# Substitutions in a Nanobody Against a DUF4258 Domain Protein

The most distinctive feature of this site was a single arginine, set in a strand among mostly nonpolar and aromatic neighbours. It belonged to a DUF4258 domain-containing protein from unclassified Candidatus Micrarchaeota, and the binder was a nanobody of 118 residues. Structures and outcomes alike were computed, not measured: models built each interface, and the effect on binding was predicted by scoring it.

Target sequence: MSVELTNFVKILKSKERKIAYTKHAPKRAETRSMSLGIFESDIKNETPVAVVEQKCESLGERKFDVYYRQASGLYHRYVIVLNETIRLITLMRISKDLQKNLVRKR

Starting nanobody sequence: QVQLVQSGGGLVQAGGSLRLSCAASVRTSGHTVLGWYRQAPGKQRELVADIDVLGQAYYADSGKGRFTISRDNAKNTVYLQMNRLKPEDTAVYYCHALVFAERIEEAWGQGTQVTVSS

Predicted starting complex, target first:
């Protein structure tokens, strides 16, 4: 049905990849009051509800916007680059009520 | 733009069943999460269940074990089968679509009343 999402899930489950962060990703998480631990748990333990592949100029690398449910009406978007690692570029909260932010309890 | 057309609903006695249907427009550029919310008088609208294009369903606790969500991707239609209905399930039920594309888009159906009498 969604070949893109199915393929992404298969790629993530095909092998254990180390997680890496760009220089700015930890600062972005702190500024946005988001947990890198939740990102790591989502990637390892959860199935995303959607994925959108982005244009990537680098050979051997693929870039994705990946969406994980956190709570009712609340999603996290992770921008990642896949190769032999999972490299987090940035993350943000997506809420259908932009003035209300639901935070996943952890 | 996604448009949602709901059908189903009505009056049923406690213990009964209802099936809600919602057809989404064919024109979508991305992955969708289709689902159902409900709103009882004096309460906030709350999620009942949703389902992604892979058929992965999420259920709120209130209907877990009694409600089943399903979708027909060929028809872009989502269904909510509600069994063993209770008076506390009385609410307006809204179909909901969340479309993940370059920009996230959201659409709502107009709502249908479900009334469960004791």
């Amino acid at each position: 049905m969604s070949v893109e999402l199915t393929n992404f899930v298969k790629i993530l489950k095909s092998k254990e990849r180390k997680i890496a962060y760009t220089k700015h990703a930890p600062k972005r998480a702190e500024t946005r009051s988001m947990s890198l631990g939740i990102f790591e748990s989502d990637i390892k333990n959860e199935t995303p509800v959607a994925v959108v592949e982005q244009k990537c100029e680098s050979l051997g690398e693929r870039k994705f916007d990946v969406y994980y449910r956190q709570a009712s009406g609340l999603y996290h978007r992770y921008v990642i680059v896949l190769n032999e690692t999972i490299r987090l570029i940035t993350l943000m909260r997506i809420s259908k009520d932009l003035q209300k932010n639901l935070v996943r309890k952890r | 733009q996604v448009q949602l057309v709901q059908s189903g609903g009505g009056l049923v006695q406690a213990g009964g069943s209802l099936r809600l249907s919602c057809a989404a427009s064919v024109r979508t550029s991305g992955h969708t999460v289709l689902g159902w919310y409900r709103q009882a008088p004096g309460k906030q609208r709350e999620l009942v269940a949703d389902i992604d294009v892979l058929g992965q369903a999420y259920y709120a606790d209130s209907g877990k074990g009694r409600f089943t969500i399903s979708r027909d991707n060929a028809k872009n239609t989502v269904y909510l089968q509600m069994n063993r209905l209770k008076p506390e399930d009385t609410a307006v039920y809204y179909c909901h679509a969340l479309v993940f594309a370059e920009r996230i888009e959201e659409a709502w159906g107009q709502g249908t009343q479900v009334t469960v009498s004791s």

Residues are numbered sequentially along each chain. The arginine was target R69, and binder D50, in CDR2, formed a salt bridge with it. Around this pair, binder F100 in CDR3 packed against target V49, A50, Y67 and Y75, while binder V33 in CDR1 also met V49. Binder H31 lay against target L5, A50 and V51 and hydrogen-bonded to the backbone of V51. At the edges, binder Q56 packed against target T47, and binder E106 against target K96. Each trial below was compared with the reference, meaning the best design up to that point.

## 1. E to I at position 105

The first substitution, E to I at position 105, lay late in CDR3. It was predicted to bind far more tightly than the starting design, and I105 was carried forward into the reference. The contacts did not explain this large gain: neither E105 nor I105 held a steady contact with the target. The exchange replaced a charged side chain with a nonpolar one, but how that helped remained open.

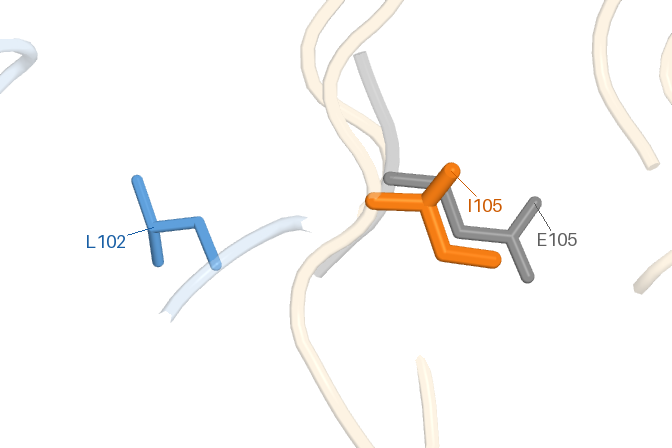
Close-up of E to I at position 105, with the old side chain in gray, the new one in orange and target residue L102 in blue. In every panel, a dashed line is a polar contact in that particular model; some don't hold up in repeat predictions, and the text doesn't count them.

## 2. L to Y at position 54 and R to Q at position 103

This trial paired L to Y at position 54, in CDR2, with R to Q at position 103, in CDR3. A large predicted loss followed, and the reference was unchanged. L54 had packed against target L5, whereas R103 had made no steady contact. The modelled complex was no longer dependable, so the new contacts could not be read. A larger, more polar tyrosine may have suited the nonpolar L5 poorly, but the trial could not separate the two substitutions.

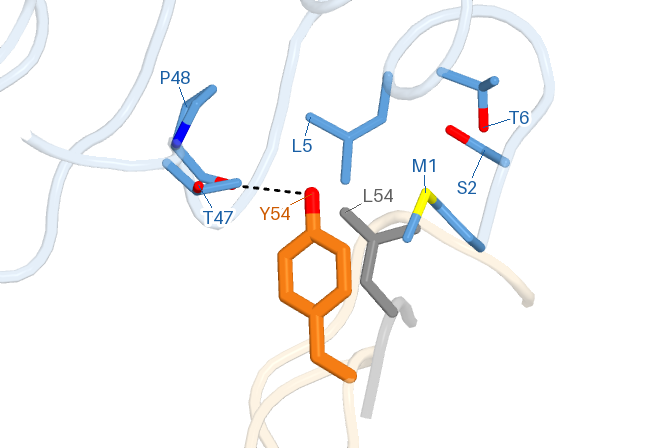
Close-up of L to Y at position 54, with target residues M1, S2, L5, T6, T47 and P48.

## 3. D to L at position 50

D to L at position 50 changed the CDR2 residue facing the arginine. It was predicted to be severely damaging, and D50 was retained. The aspartate had formed a salt bridge with target R69. Leucine carries no charge and could not replace that pairing, which probably contributed to the loss. No reliable interface was predicted for the variant.

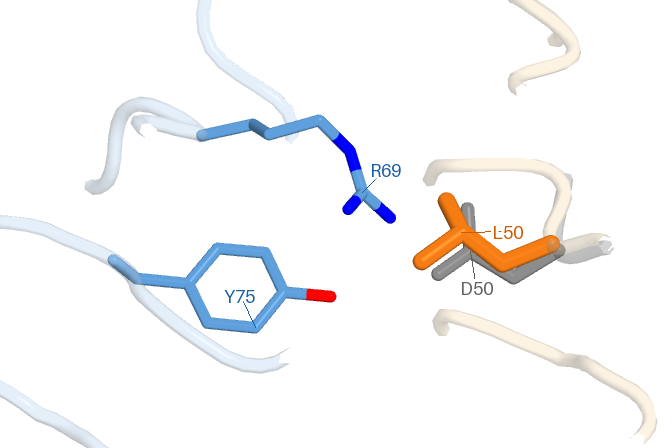
Close-up of D to L at position 50, the variant laid onto the earlier design's pose, with target residues R69 and Y75.

## 4. D to S at position 52 and Y to F at position 58

Two CDR2 substitutions came together here: D to S at position 52 and Y to F at position 58. The pair was predicted to be advantageous, a plain gain, and both S52 and F58 entered the reference. The listed contacts of these residues were unchanged. Position 52 still packed against target V49, and position 58 still packed against target R69 and S72. Serine, small and uncharged, may have sat more easily beside nonpolar V49 than aspartate did, but the gain could not be assigned to either substitution.

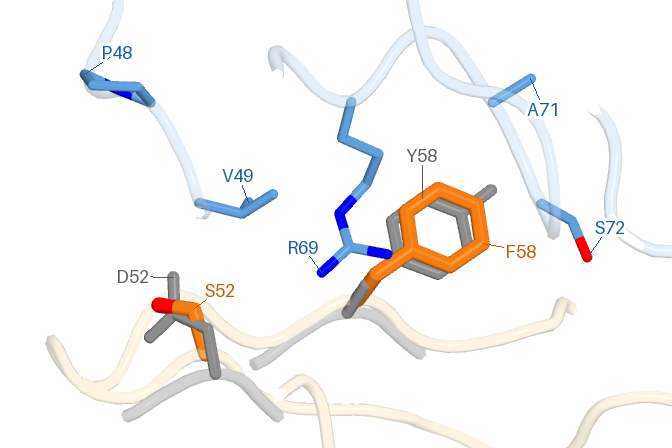
Close-up of D to S at position 52 and Y to F at position 58, with target residues P48, V49, R69, A71 and S72.

## 5. V to L at position 33 and F to E at position 100

The next trial joined V to L at position 33, in CDR1, with F to E at position 100, in CDR3. Binding was expected to weaken greatly, and the reference stood. V33 had packed against target V49, and F100 against V49, A50, Y67 and Y75. The model gave no trustworthy placement for the variant. A charged glutamate would be a poor match for that largely nonpolar and aromatic surface, though the leucine may have contributed too.

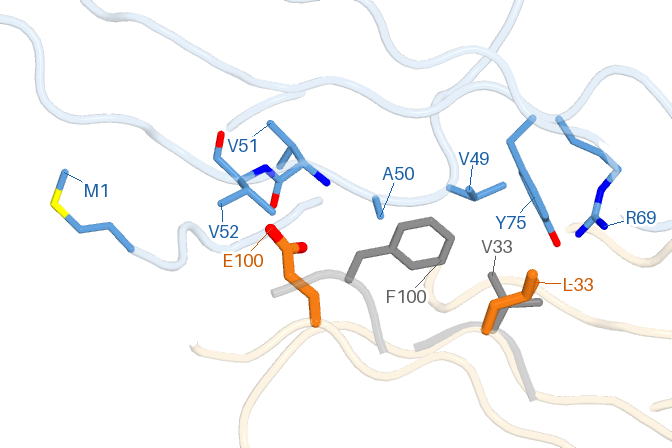
Close-up of V to L at position 33 and F to E at position 100, the variant laid onto the earlier design's pose, with target residues M1, V49, A50, V51, V52, R69 and Y75.

## 6. D to T at position 50

Position 50 was tested again, this time with D to T. The substitution brought another large predicted loss, and D50 stayed. Threonine is polar but uncharged, so it could not restore the salt bridge that aspartate made with target R69. Together with the leucine result, this suggested that polarity alone was not enough at this position and that the negative charge mattered. Again, the interface was not predicted with confidence.

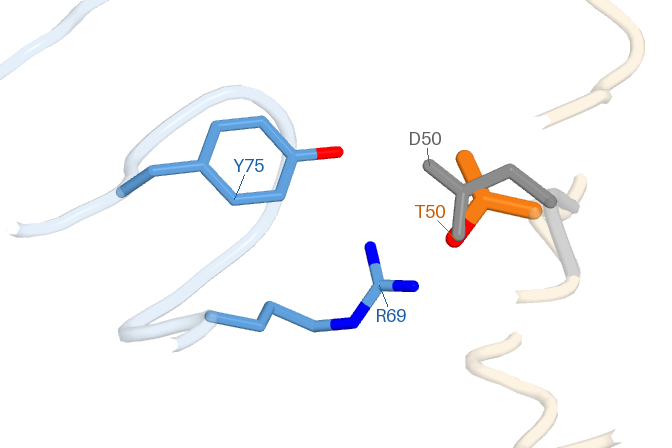
Close-up of D to T at position 50, the variant laid onto the earlier design's pose, with target residues R69 and Y75.

## 7. V to H at position 33

V to H at position 33 altered the CDR1 valine on its own. Affinity was expected to fall sharply, and V33 was kept. The valine had packed against target V49, one small nonpolar side chain against another. Histidine is larger and more polar, which probably suited that contact less well. The modelled complex was too uncertain to show where the new side chain went.

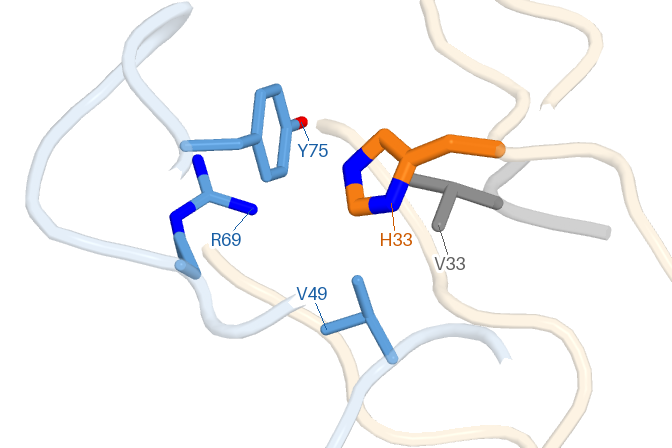
Close-up of V to H at position 33, with target residues V49, R69 and Y75.

## 8. A to L at position 101

A to L at position 101 enlarged a small CDR3 side chain next to F100. It was predicted to bind more weakly, a plain loss, so A101 remained. The alanine had only grazed target V52; leucine touched V52 and Y67, both lightly. Meanwhile, binder H31 lost its packing against target A50, and binder E106 its packing against K96. The added bulk may have disturbed the surrounding fit without earning a firm contact of its own.

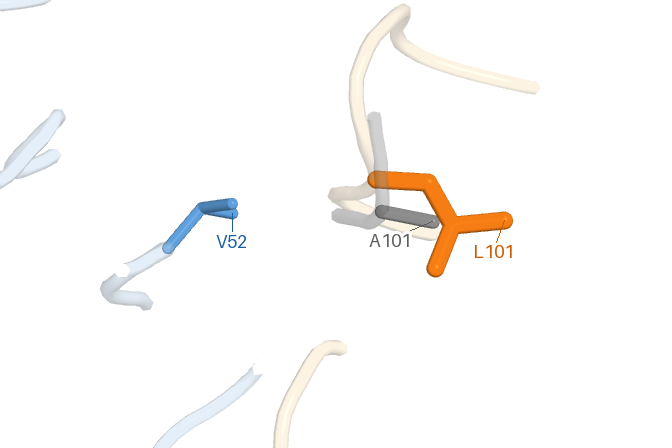
Close-up of A to L at position 101, with target residue V52.

## 9. G to L at position 30

G to L at position 30 placed a large nonpolar side chain in CDR1, beside H31. The result was a plain predicted loss, and G30 was retained. The glycine had made no steady contact, and the leucine made only a marginal one with target M1. Across the interface, binder E106 lost both its packing and its salt bridge with target K96. The new contact was perhaps too slight to offset such changes, although the contacts did not show how position 30 influenced E106.

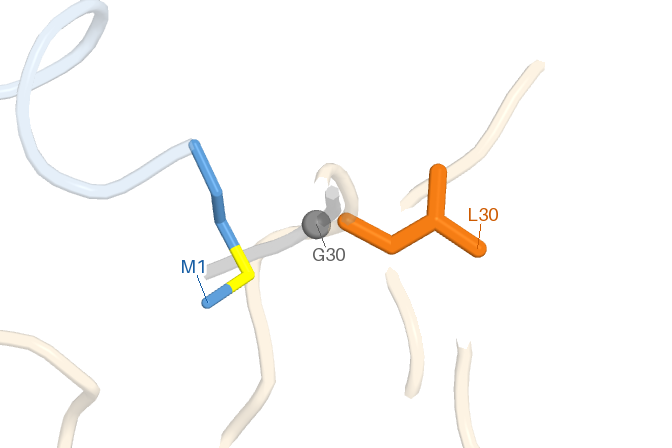
Close-up of G to L at position 30, with target residue M1.

## 10. I to F at position 104

I to F at position 104 replaced a branched CDR3 side chain with an aromatic one. It was predicted to weaken binding, again plainly, and I104 stayed. Yet the phenylalanine gained local contacts: isoleucine had packed against target Y67, and phenylalanine packed against Y67, I94 and L98. Binder E106, however, lost its packing and salt bridge with target K96. The larger ring may have cost more in the surrounding fit than its extra contacts returned.

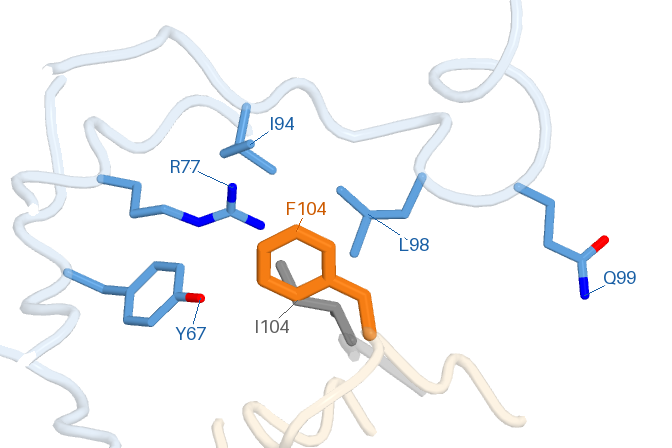
Close-up of I to F at position 104, with target residues Y67, R77, I94, L98 and Q99.

## 11. F to Y at position 100

F to Y at position 100 kept the aromatic ring and added a hydroxyl group. Even so, the predicted loss was large, and F100 was kept. The phenylalanine had packed against target V49, A50, Y67 and Y75. The added polar group may have been poorly accommodated in that crowded, mostly nonpolar setting. Without a dependable modelled complex, its actual surroundings could not be determined.

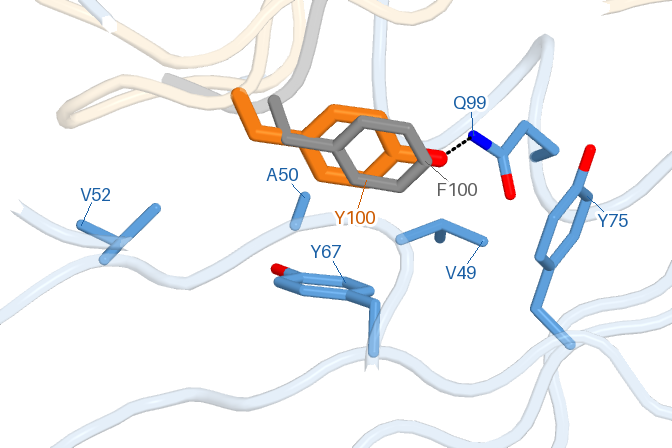
Close-up of F to Y at position 100, with target residues V49, A50, V52, Y67, Y75 and Q99.

## 12. Q to F at position 56 and I to H at position 104

This trial combined Q to F at position 56, in CDR2, with I to H at position 104, in CDR3. The pair was predicted to be severely damaging, and neither was carried forward. Q56 had packed against target T47 and hydrogen-bonded to its backbone through its side chain; I104 had packed against target Y67. Phenylalanine's side chain cannot form such a hydrogen bond, which may have contributed. The shares of the two substitutions remained unknown, as no confident interface was predicted.

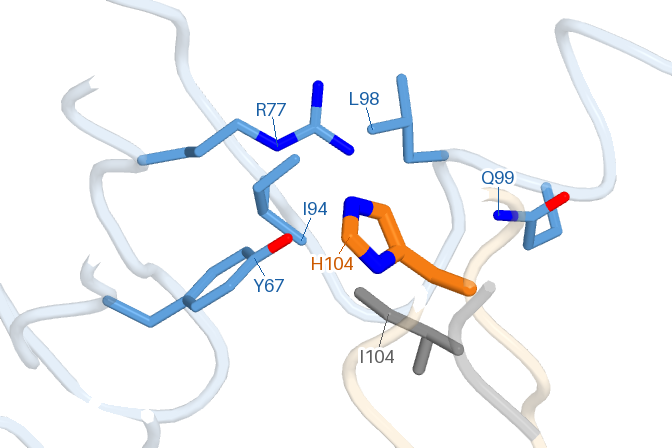
Close-up of I to H at position 104, with target residues Y67, R77, I94, L98 and Q99.

## 13. S to N at position 52 and F to A at position 58

S to N at position 52 and F to A at position 58 were made together in CDR2. Binding was predicted to be far weaker, leaving the reference as it was. S52 had packed against target V49, and F58 against R69 and S72. Alanine is too small to replace the packing surface of an aromatic ring, a possible part of the loss. The asparagine could not be excluded as a cause, and the model offered no reliable view of either.

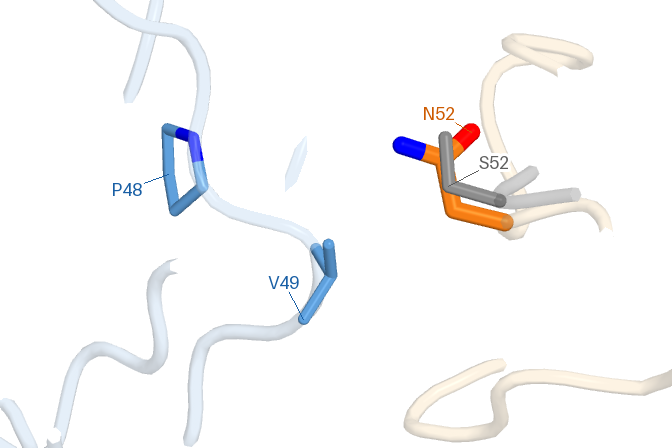
Close-up of S to N at position 52, with target residues P48 and V49.

## 14. S to M at position 52

S to M at position 52 tested a long, nonpolar side chain on its own. It brought a plain predicted loss, and S52 remained. Methionine kept the packing against target V49 and added T47. But binder Q56 lost both its packing against T47 and its hydrogen bond to the T47 backbone, while binder F58 lost its packing against S72. The larger side chain may have displaced Q56 from T47.

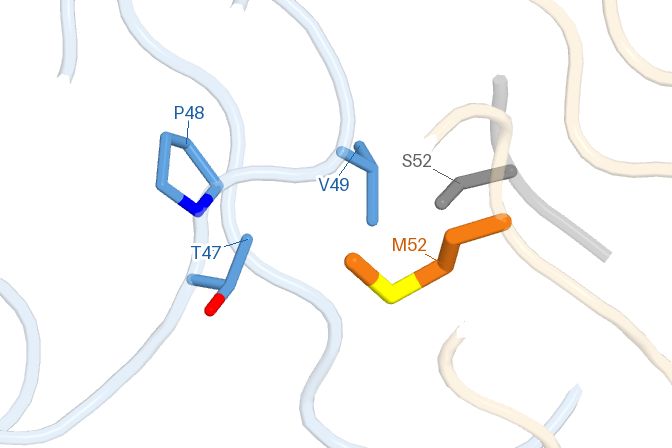
Close-up of S to M at position 52, with target residues T47, P48 and V49.

## 15. S to G at position 52

S to G at position 52 removed the side chain almost entirely. It was predicted to be tolerated, with affinity essentially unchanged, and the reference kept S52. The glycine lost steady contact with target V49, but binder Q56 now packed there. The hydrogen bond from Q56 moved from the backbone of target T47 to that of P48, and binder E106 lost its salt bridge with K96. The new Q56 contacts may have balanced what was lost.

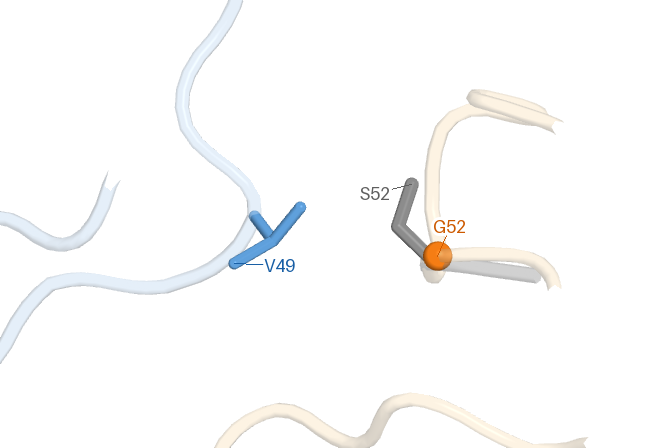
Close-up of S to G at position 52, with target residue V49.

## 16. V to N at position 53 and F to G at position 100

V to N at position 53, in CDR2, was combined with F to G at position 100, in CDR3. A large loss of affinity was expected, and the reference did not change. V53 had made only a slight contact with target L5, whereas F100 had packed against V49, A50, Y67 and Y75. Glycine has no side chain to fill that space, a likely contributor, but the asparagine's effect was not isolated. The variant's interface was not predicted reliably.

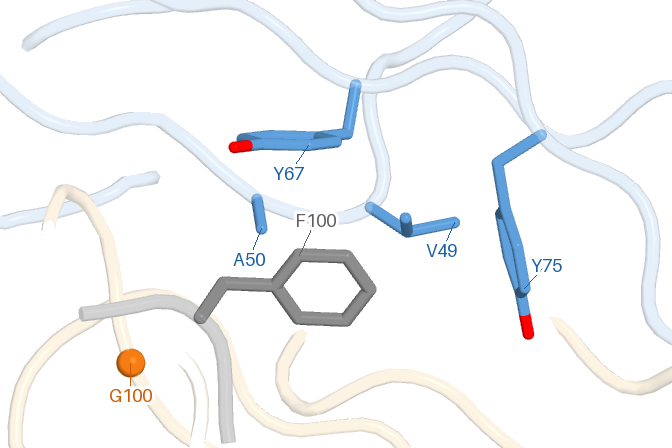
Close-up of F to G at position 100, the variant laid onto the earlier design's pose, with target residues V49, A50, Y67 and Y75.

## 17. H to F at position 31

H to F at position 31 exchanged one CDR1 aromatic side chain for another. It was predicted to bind far more weakly, so H31 was retained. The phenylalanine still packed against target L5, A50 and V51, and it added M1 and E4. What disappeared was the side chain's hydrogen bond to the backbone of V51. Phenylalanine cannot form that bond, and its loss probably outweighed the extra packing.

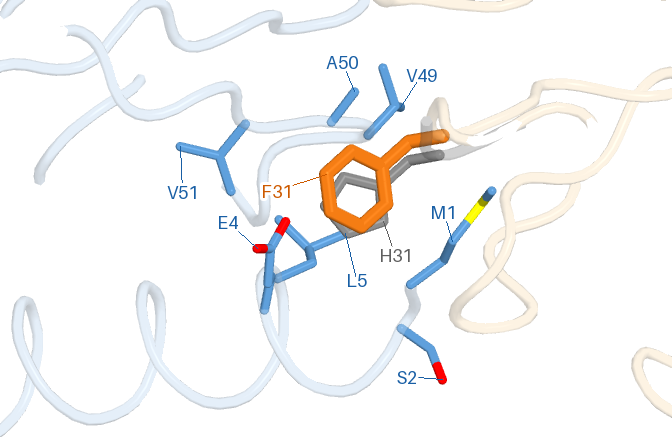
Close-up of H to F at position 31, with target residues M1, S2, E4, L5, V49, A50 and V51.

## 18. F to P at position 100 and I to T at position 104

Two CDR3 substitutions were paired here: F to P at position 100 and I to T at position 104. Together they were predicted to weaken binding greatly, and neither was kept. P100 packed against target A50, V52 and Y67, but no longer against V49 or Y75. T104 packed against Y67 and I94 and hydrogen-bonded to Y67. Binder D50 also gained a hydrogen bond to Y75, while Q56 lost its bond to the T47 backbone. The loss of the aromatic ring at position 100 may have outweighed the new polar contacts, though the pair was not separated.

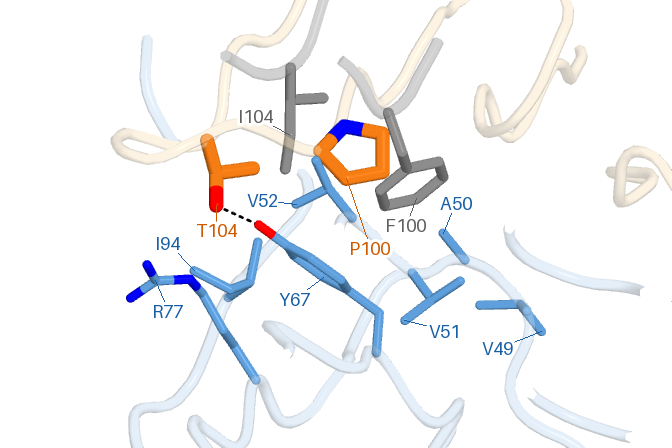
Close-up of F to P at position 100 and I to T at position 104, with target residues V49, A50, V51, V52, Y67, R77 and I94.

## 19. F to H at position 58

F to H at position 58 returned to the CDR2 residue beside the arginine. It was predicted to strengthen binding, a plain gain, and H58 was carried forward. Contact counting would not have suggested this: histidine kept the packing against target R69 but lost that against S72, and binder E106 lost its packing against K96. A more polar aromatic ring may have suited these polar surroundings better than phenylalanine.

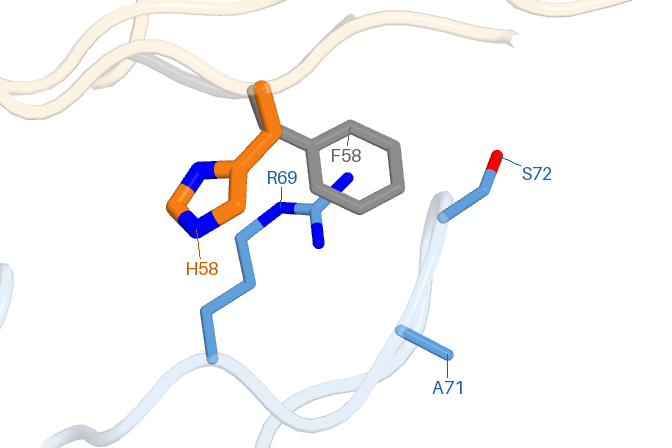
Close-up of F to H at position 58, with target residues R69, A71 and S72.

## The final design and what the target wants

The design from the last trial was the overall best, and it was predicted to bind far more tightly than the starting nanobody. It differed from the start at three positions, with S52, H58 and I105.

Final nanobody sequence: QVQLVQSGGGLVQAGGSLRLSCAASVRTSGHTVLGWYRQAPGKQRELVADISVLGQAHYADSGKGRFTISRDNAKNTVYLQMNRLKPEDTAVYYCHALVFAERIIEAWGQGTQVTVSS

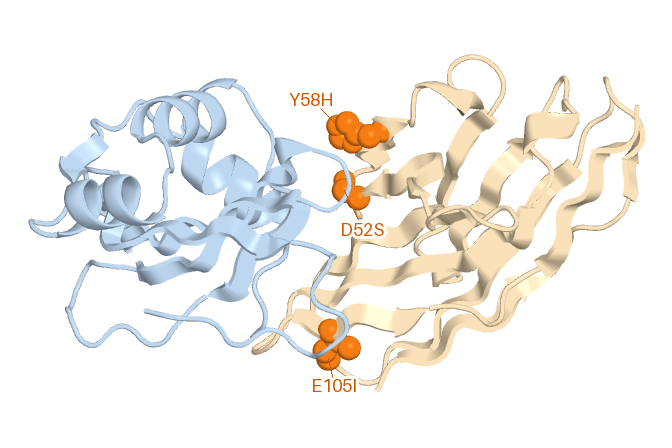
The whole final complex, with the target in pale blue, the binder in pale orange and the side chains that differ from the start as orange spheres.

The predictions favored a negatively charged residue opposite target R69. D50 filled that role, and both uncharged replacements were predicted to be severely damaging. Beside it, position 58 favored histidine over phenylalanine. Tyrosine was replaced only alongside another substitution, so its own merit remained unclear, as did that of alanine.

At the centre, the target favored phenylalanine at position 100, against V49, A50, Y67 and Y75. Tyrosine alone brought a large predicted loss; glutamate, glycine and proline also appeared in losing trials, but never alone. Valine was favored at position 33, where histidine alone was damaging and leucine was tested only in combination. At position 31, histidine's ability both to pack and to hydrogen-bond to the target backbone appeared important, since phenylalanine supplied only the packing.

Near V49, position 52 favored a small side chain: serine and glycine were predicted to be nearly equivalent, while methionine was worse. Isoleucine at position 104 was preferred to phenylalanine, with histidine and threonine unresolved. Added bulk at positions 30 and 101 was best avoided. Q56 and L54 had plausible roles at T47 and L5, but their replacements were never tested alone.

Two cautions remained. The large predicted gain from I105 had no visible contact to explain it, and gaining contacts did not guarantee a better prediction, as F104, M52 and F31 showed. For this target, the predictions favored keeping the charged pair, the compact nonpolar centre and the hydrogen bonds from H31 before adding bulk at the edges.